The site on this Comamonadaceae phosphopantetheine-binding protein posed a mixed chemical problem. Its helices displayed leucine, methionine and phenylalanine among many acidic side chains, while nearby loops carried arginines. A binder had to cover a greasy patch while accommodating charges of both signs.

Target: MPSTTFQTIARIAEEEHRCDPALLKPEVPLADLGLDSLALMEFIFSVEDALKLRLPEERLDPREAGITLGDLCAAIDAHMAQQQGAGTASATPAHA

Starting antibody Fv: VH: QVQLVQSGAEVKKPGSSVKVSCKASGYTYPYILIHWVRQAPGQGLEWMGIIDVSEGTKYYNQRFKGRVTITADESTSTAYMELSSLRSEDTAVYYCARQERSRLTAAYWGQGTLVTVSS VL: DIVMTQTPLSLSVTPGQPASISCRSSQSLLKASGVNKLHWYLQKPGQSPQLLIYKASNRESGVPDRFSGSGSGTDFTLKISRVEAEDVGVYYCMQSYQHPSTFGQGTKLEIK

Predicted complex (target, then binder):
């Protein structure tokens, strides 16, 4: 069962960028999705917007050769985990 | 902060070409998408095209295809727009604008470059 | 191309009174993600356009809270709760849903 993050990435690729659903697997390189560099950047920005995050370039550059959908998903998940760790420090844990 | 500085105003004769530059400064970022938009005197805004500065991939508004060439130099973070076979109706202010990642649209605008085409 | 239609094209408002500008697109600007790719720009006299509202309803940094955007799909509205002298200019809606991006005709706001 694909992760929630991967499901979001795949949905945007298929519905907003008309990528072939058969190509939407973790092992598939971003370069093989049929997107030129302009469309690829717009795809990445749409993914970031849908997930409410900004993926730092040092974590992953989606234009590098060989970067897969799985790599993108993993980088996003790692970034989200890091942000959640930072955010929990400000919470007040009081409950009735 | 992010700035887009355009080249200065130009006066051109019909049939000639103009090349407007747009330099992004004060912030470097590998995902630089630059829009070009023009505005004739007293008229609205007209989208001309977009370029990915790092890879040179571009999309032209079809109504300008054949006369407009949009290019970029990644090493200087500069985009260029060249309009050929100028006519009097090409008199306009030409703007560049940088797409802001989280806005999903052009968010930072250059100061504009007035191009006047007169005989 | 997506046609963007603004109404009214001109608006004269007494200071302190509200203003409302409509933008209608020839097709839906709502992406499957739930995002409307519709934006509002203000061009003050002698200035470059500035982003005012993005994704239908989000105010850009530094934009006063008297500006609000609403709507979805094909019908969008920009509201100014209390017009001030500094709000004079031309308001444009714009879609980034697909290339080519297109603007509405503009709505000129004046103080009467």
């Amino acid at each position: 069962m694909p992760s929630t993050t991967f499901q979001t990435i795949a949905r945007i690729a298929e519905e907003e960028h008309r990528c072939d659903p058969a190509l939407l697997k973790p092992e598939v390189p971003l370069a093989d999705l049929g997107l030129d560099s302009l469309a690829l950047m717009e795809f990445i920005f749409s993914v970031e917007d849908a997930l409410k995050l900004r993926l730092p370039e040092e974590r992953l550059d989606p234009r590098e050769a060989g970067i897969t959908l799985g790599d993108l998903c993993a980088a996003i998940d790692a970034h989200m985990a890091q942000q959640q760790g930072a955010g929990t420090a400000s919470a007040t844990p009081a409950h009735a | 902060q992010v700035q887009l500085v355009q080249s200065g105003a130009e006066v051109k004769k019909p049939g000639s070409s103009v090349k407007v530059s747009c330099k992004a400064s004060g912030y470097t970022y590998p995902y630089i998408l630059i829009h070009w938009v023009r505005q004739a005197p007293g008229q609205g805004l007209e989208w001309m095209g977009i370029i990915d500065v790092s890879e040179g991939t571009k999309y032209y508004n079809q109504r300008f295809k054949g006369r407009v060439t949009i290019t970029a130099d990644e090493s200087t973070s500069t985009a260029y727009m060249e309009l050929s076979s100028l006519r009097s109706e090409d008199t306009a202010v030409y703007y560049c604008a940088r797409q802001e990642r989280s806005r999903l649209t052009a968010a930072y605008w250059g100061q504009g470059t007035l191009v006047t085409v007169s005989s | 191309d997506i046609v963007m239609t603004q109404t009214p094209l001109s608006l004269s408002v007494t200071p302190g009174q509200p203003a409302s500008i409509s933008c209608r697109s020839s097709q839906s600007l709502l992406k499957a993600s739930g995002v409307n790719k519709l934006h509002w720009y203000l061009q003050k006299p002698g200035q470059s356009p500035q982003l005012l509202i993005y994704k239908a309803s989000n105010r850009e940094s530094g934009v006063p809270d008297r500006f609000s955007g609403s709507g979805s799909g094909t019908d969008f509205t920009l509201k100014i709760s209390r017009v001030e002298a500094e709000d004079v200019g031309v308001y444009y809606c714009m879609q980034s849903y697909q290339h080519p991006s297109t603007f509405g005709q503009g709505t000129k706001l004046e103080i009467k």

All structures were computed, and each gain, loss or tie in binding was a prediction rather than a measurement. The prefixes H: and L: mark the binder's heavy and light chains, numbered sequentially along each chain, and unprefixed residues belong to the target. Each trial applied swaps to the template, the best design up to that point.

## Trial 1: H:R103Y

H:R103Y, in CDR-H3, left predicted binding unchanged. Neither arginine nor tyrosine made steady contact with the target, which probably explained the tolerance despite some reshuffling elsewhere. The starting design remained the template.

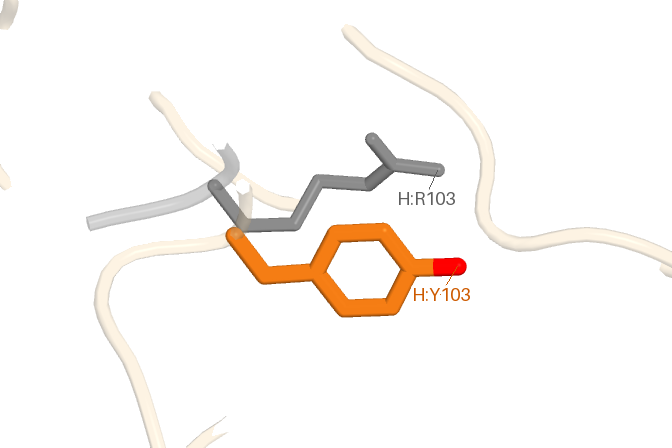
H:R103Y, with the old side chain gray and the new one orange; target residues, blue in close-ups, are too distant to appear here. Here and below, any dashes link polar atoms that lie close in one sampled model; the description keeps to bonds found in a majority of the models.

## Trial 2: H:S54G

With H:S54G in CDR-H2, predicted affinity stayed about level. Serine had hydrogen-bonded to R63, whereas glycine only grazed it, so that bond appeared dispensable. The swap was not kept.

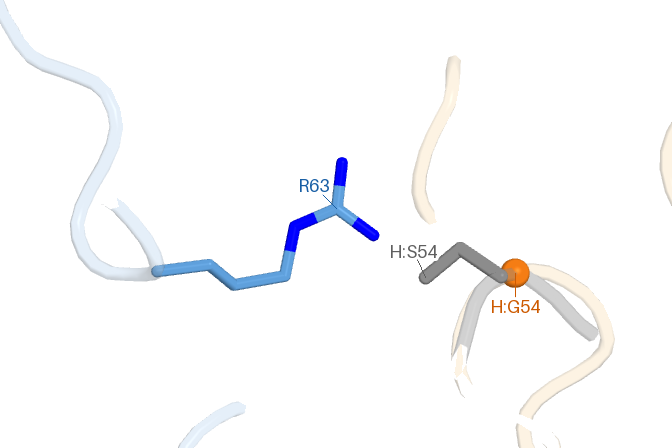
H:S54G beside R63.

## Trial 3: H:Y27D, H:T57W, L:K55N

Together, H:Y27D, H:T57W and L:K55N were predicted to diminish binding sharply and were discarded. In the template, H:Y27 in CDR-H1 brushed R54, H:T57 in CDR-H2 lay against D36 and L38 while hydrogen-bonding to S37, and L:K55 in CDR-L2 formed a salt bridge with D49. The variant could not be placed reliably on the target. Crowding by tryptophan and loss of the charge pair were plausible causes, but neither was isolated.

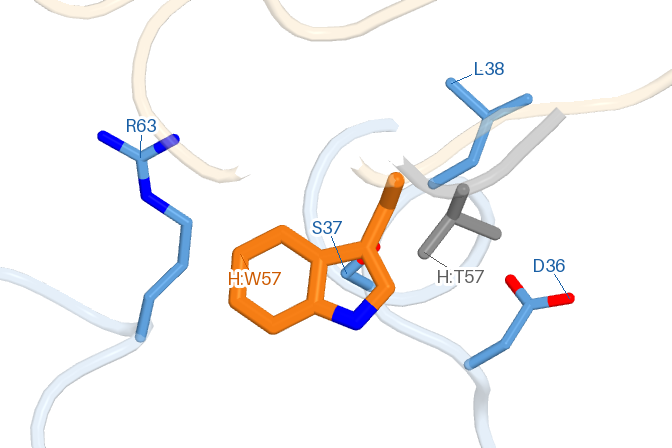
H:T57W with D36, S37, L38 and R63.

## Trial 4: H:Y31W, H:L104E

The modelled interaction got stronger with H:Y31W in CDR-H1 and H:L104E in CDR-H3. Tyrosine had touched M41, F45, E57, P62 and R63; in a shifted pose, tryptophan retained M41, P62 and R63. Glutamate preserved leucine's contact with F45 but brought a like charge near D49.

These local changes did not readily explain the gain. New hydrogen bonds elsewhere, from H:Y59 to D36 and from the L:A32 backbone to E16, may have contributed. Both swaps entered the template, their separate effects unknown.

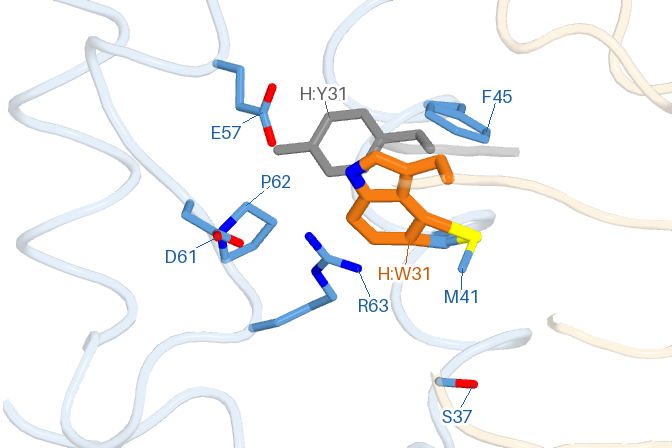
H:Y31W among target residues including M41, F45, P62 and R63.

## Trial 5: H:D52G

H:D52G, in CDR-H2, greatly reduced predicted binding. Aspartate had hydrogen-bonded to S37 and rested against L38, while glycine held no lasting contact. A new salt bridge between H:E55 and R63 apparently could not replace that hold on the start of the helix. The template kept aspartate.

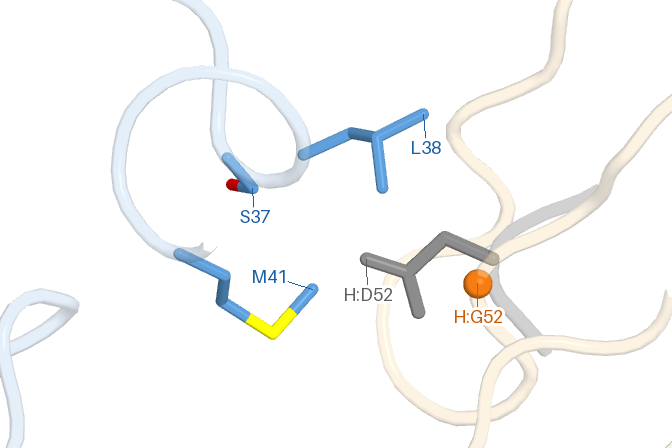
H:D52G near S37, L38 and M41.

## Trial 6: H:D52P

Predicted affinity was lower with H:D52P, which was also dropped. Proline, whose side chain cannot hydrogen-bond, only skimmed S37 and M41, and H:T57 lost its S37 bond and L38 packing. New contacts from L:H99 to L38 and E42 may have made the penalty milder than glycine's.

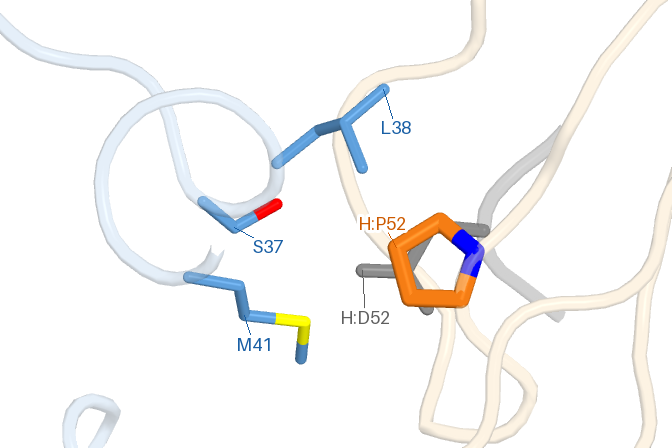
H:D52P with S37, L38 and M41.

## Trial 7: H:S102D

The CDR-H3 swap H:S102D was predicted to boost binding and joined the template. Serine had scarcely reached R54 and the target's H95, whereas aspartate settled against R54. A carboxylate should suit that arginine's positive charge, although no salt bridge appeared at this stage.

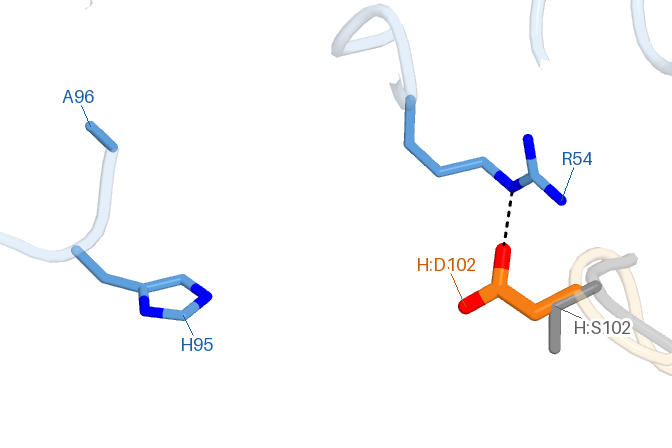
H:S102D with the target's R54, H95 and A96.

## Trial 8: H:P30I, H:W31F, H:E104Q

Combining H:P30I, H:W31F and H:E104Q made no clear difference to predicted binding. Where proline had grazed E57 and R63, isoleucine made backbone hydrogen bonds to both and leaned on E57 and D61. Phenylalanine kept M41 and R63, exchanging F45 for P62. Glutamine replaced the repulsion at D49 with a hydrogen bond, but surrendered a salt bridge that glutamate had by then formed with R54. Gains and losses may have cancelled, and the template stood.

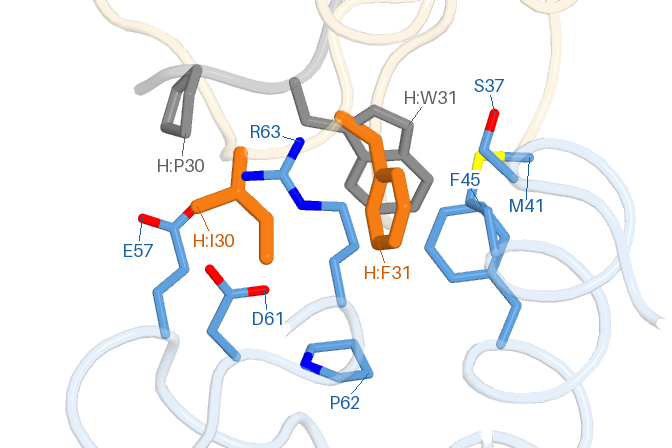
H:W31F and H:P30I near M41, E57, D61, P62 and R63.

## Trial 9: H:W31V

H:W31V made the design less likely to bind, by the model. Valine still met M41 and R63 but lacked tryptophan's contact with F45. A small branched side chain probably covered this broad surface less well than an aromatic ring, and tryptophan stayed.

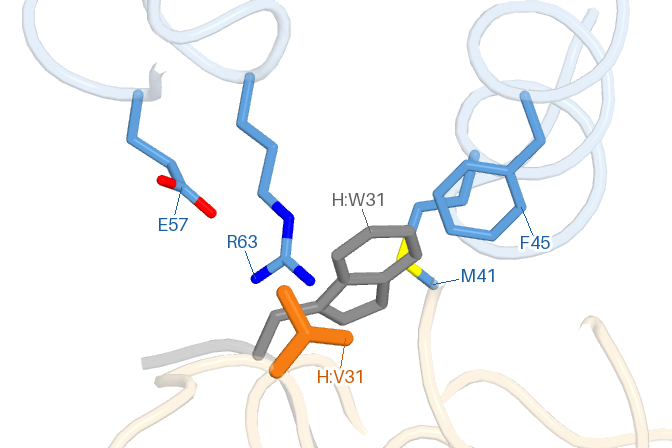
H:W31V with M41, F45, E57 and R63.

## Trial 10: H:R103Y, L:A32I

Predicted affinity held steady when H:R103Y was paired with L:A32I in CDR-L1. Tyrosine again found no stable partner. Isoleucine extended alanine's packing on E15 and E16 to R11 and I12, but the backbone bond to R11 disappeared, as did that from L:S33 to E16. The trade seemed even, and neither swap was retained.

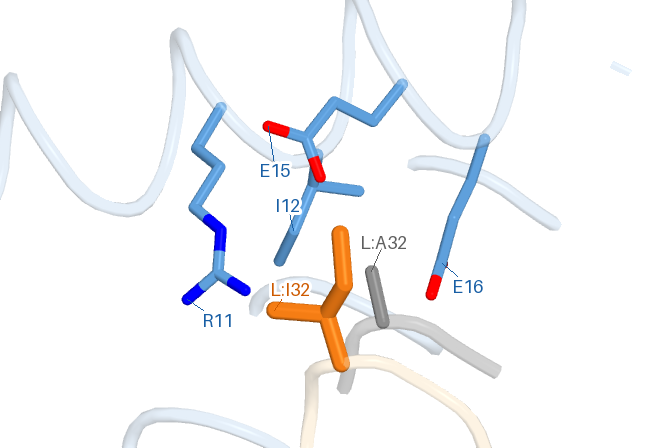
L:A32I with R11, I12, E15 and E16.

## Trial 11: H:P30G, H:Q99L, L:V35T

Predicted binding was improved by H:P30G, H:Q99L and L:V35T, and all were carried forward. In CDR-H3, glutamine had hardly touched F45, while leucine nestled against M41 and F45, a natural hydrophobic match. In CDR-L1, threonine kept valine's packing on D49 and added a hydrogen bond to it. Glycine merely brushed E57, though its flexibility may have helped H:R101 gain a salt bridge there. No single swap could be credited.

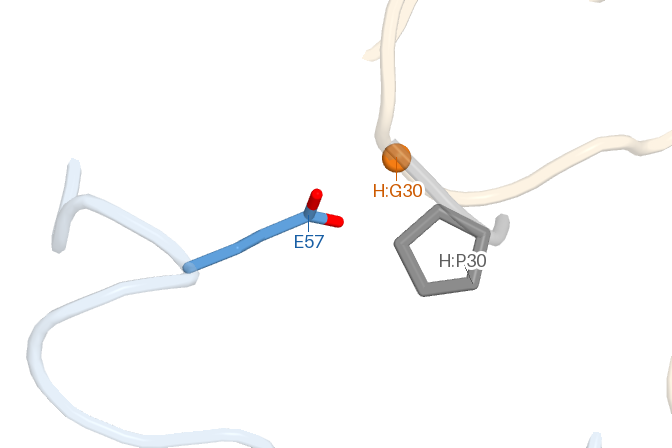
H:P30G near E57, with the old binder laid onto the new pose.

## Trial 12: H:T57N, H:R101S

With H:T57N and H:R101S, the modelled interaction got much weaker. Asparagine still bonded to S37 but gave up threonine's packing on D36 and L38. In CDR-H3, serine retained F45 but lost arginine's salt bridges to E48 and E57 and its bond to the L55 backbone.

Salt bridges from H:D102 and H:E104 to R54, and from L:K37 to E42, vanished too. This suggested a charge network organized around H:R101, though the swaps were not separated. Both were rejected.

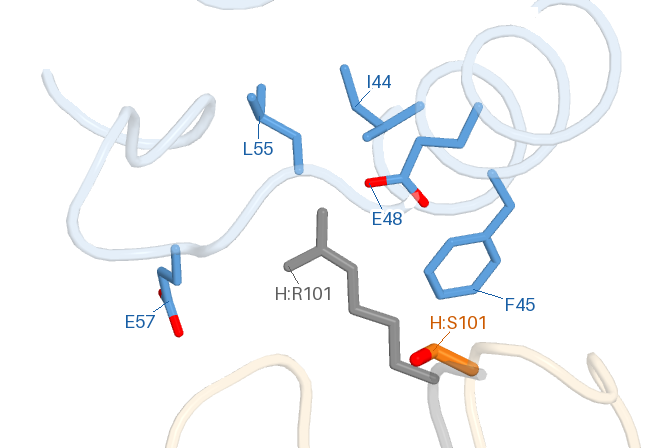
H:R101S with I44, F45, E48, L55 and E57.

## Trial 13: H:K58T, H:D102S

H:K58T and the reversion H:D102S left predicted binding about the same, so the template was unaltered. Lysine and threonine alike only grazed L38 from CDR-H2. Serine gave up aspartate's packing and salt bridge with R54. Given trial 7, the contacts did not explain the tie; aspartate's value may have depended on the surrounding sequence.

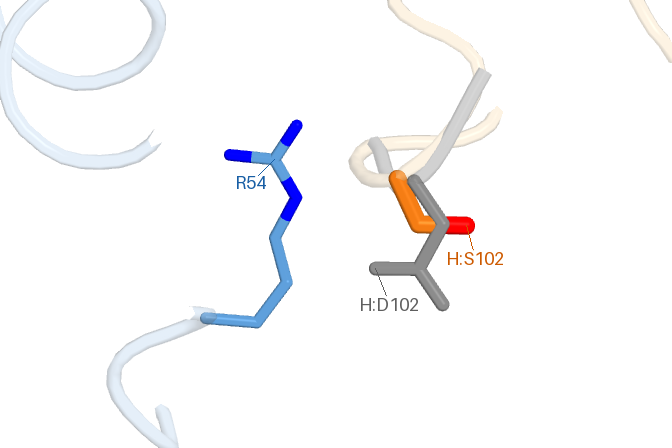
H:D102S beside R54.

## Trial 14: H:L33Y, H:I50T

The pairing of H:L33Y in CDR-H1 with H:I50T in CDR-H2 lowered predicted affinity and was set aside. Tyrosine touched L38 and M41 as leucine had, but threonine lost isoleucine's contact with L38. H:E55 also lost its packing on S37, and H:T57 its bond there. Either thinner hydrophobic cover or displacement by the larger ring could have been responsible.

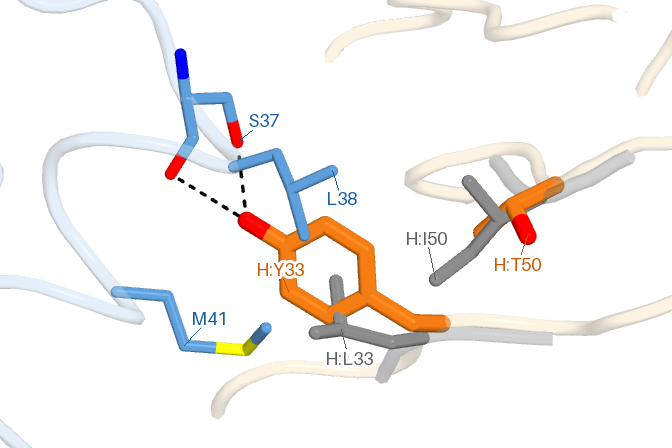
H:L33Y and H:I50T with S37, L38 and M41.

## Trial 15: L:Y97R

After L:Y97R in CDR-L3, the design was about as likely to bind, by the model. Tyrosine had made no steady contact, while arginine formed a salt bridge with E16. L:K31 gained polar contacts with E42 and S46, but L:S33 lost its backbone bond to E16. That loss and the cost of stripping water from charges may have offset the gains. The swap was not adopted.

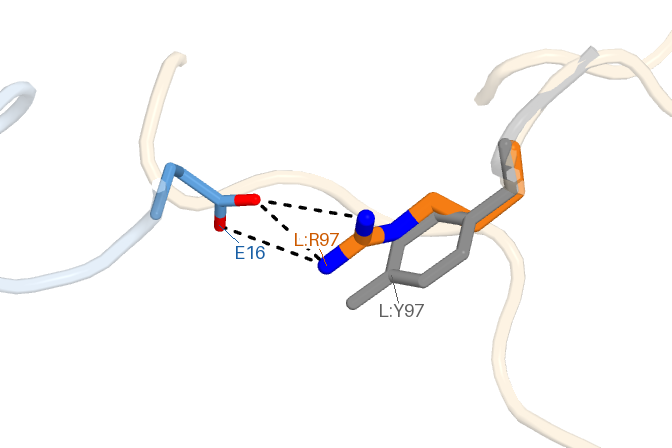
L:Y97R beside E16.

## Trial 16: H:W31Y, H:L33A

Predicted binding was unchanged by H:W31Y with H:L33A. Tryptophan had covered L40, M41, P62 and R63 and bonded to E57, whereas tyrosine met M41 and I44. Alanine gave up leucine's packing on L38 and M41, just brushing L38. H:D52 and H:Y59 gained contact with L38, and H:Y59 bonded to D36, perhaps compensating. The template stayed as it was.

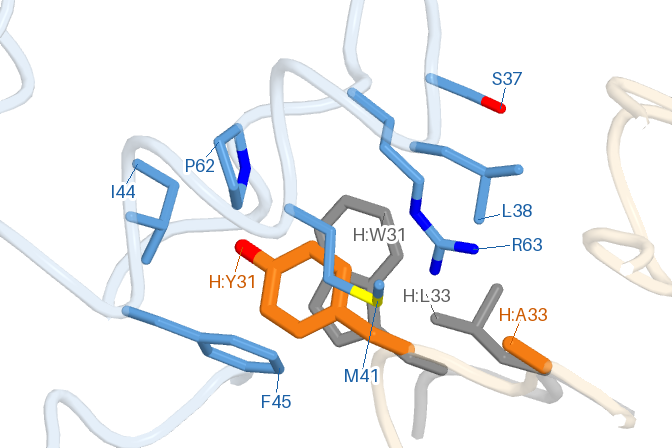
H:W31Y and H:L33A among target residues including L38, M41, I44 and R63.

## What the predictions favored

The best design came from trial 11, and its predicted binding was far better than the starting design's. It carried H:P30G, H:Y31W, H:Q99L, H:S102D, H:L104E and L:V35T.

Final design: VH: QVQLVQSGAEVKKPGSSVKVSCKASGYTYGWILIHWVRQAPGQGLEWMGIIDVSEGTKYYNQRFKGRVTITADESTSTAYMELSSLRSEDTAVYYCARLERDRETAAYWGQGTLVTVSS VL: DIVMTQTPLSLSVTPGQPASISCRSSQSLLKASGTNKLHWYLQKPGQSPQLLIYKASNRESGVPDRFSGSGSGTDFTLKISRVEAEDVGVYYCMQSYQHPSTFGQGTKLEIK

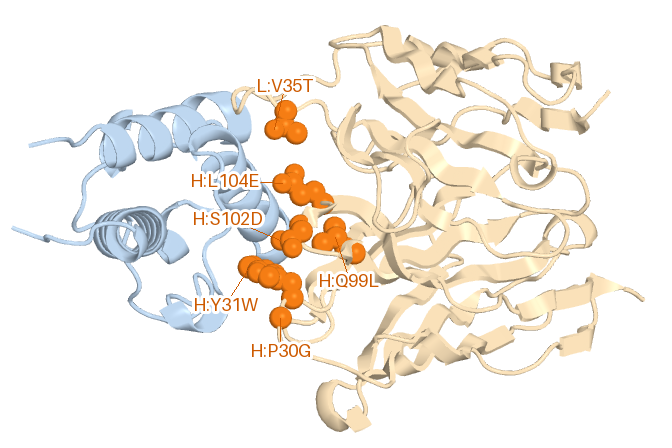
The final complex, with the target pale blue, the binder pale orange and side chains that differ from the start as orange spheres.

The predictions favored hydrophobic cover over L38, M41 and F45, supplied by an aromatic ring at H:31 and aliphatic side chains at H:50 and H:99. H:L33 shared that cover, although alanine was tolerated there in one combination. Around S37, they favored the compact polar side chains of H:D52 and H:T57.

At the charged rim, the favored design set H:R101 against E48 and E57, with L:T35 and L:K55 at D49. Acids at H:102 and H:104 paired with R54 but were replaceable in some combinations. Many of these preferences rested on grouped swaps and remained inferences.

The changes to avoid were glycine or proline at H:52, valine at H:31, and the combinations that replaced H:I50, H:T57, H:R101 or L:K55. Extra peripheral contacts near E16 did not suffice to raise predicted affinity.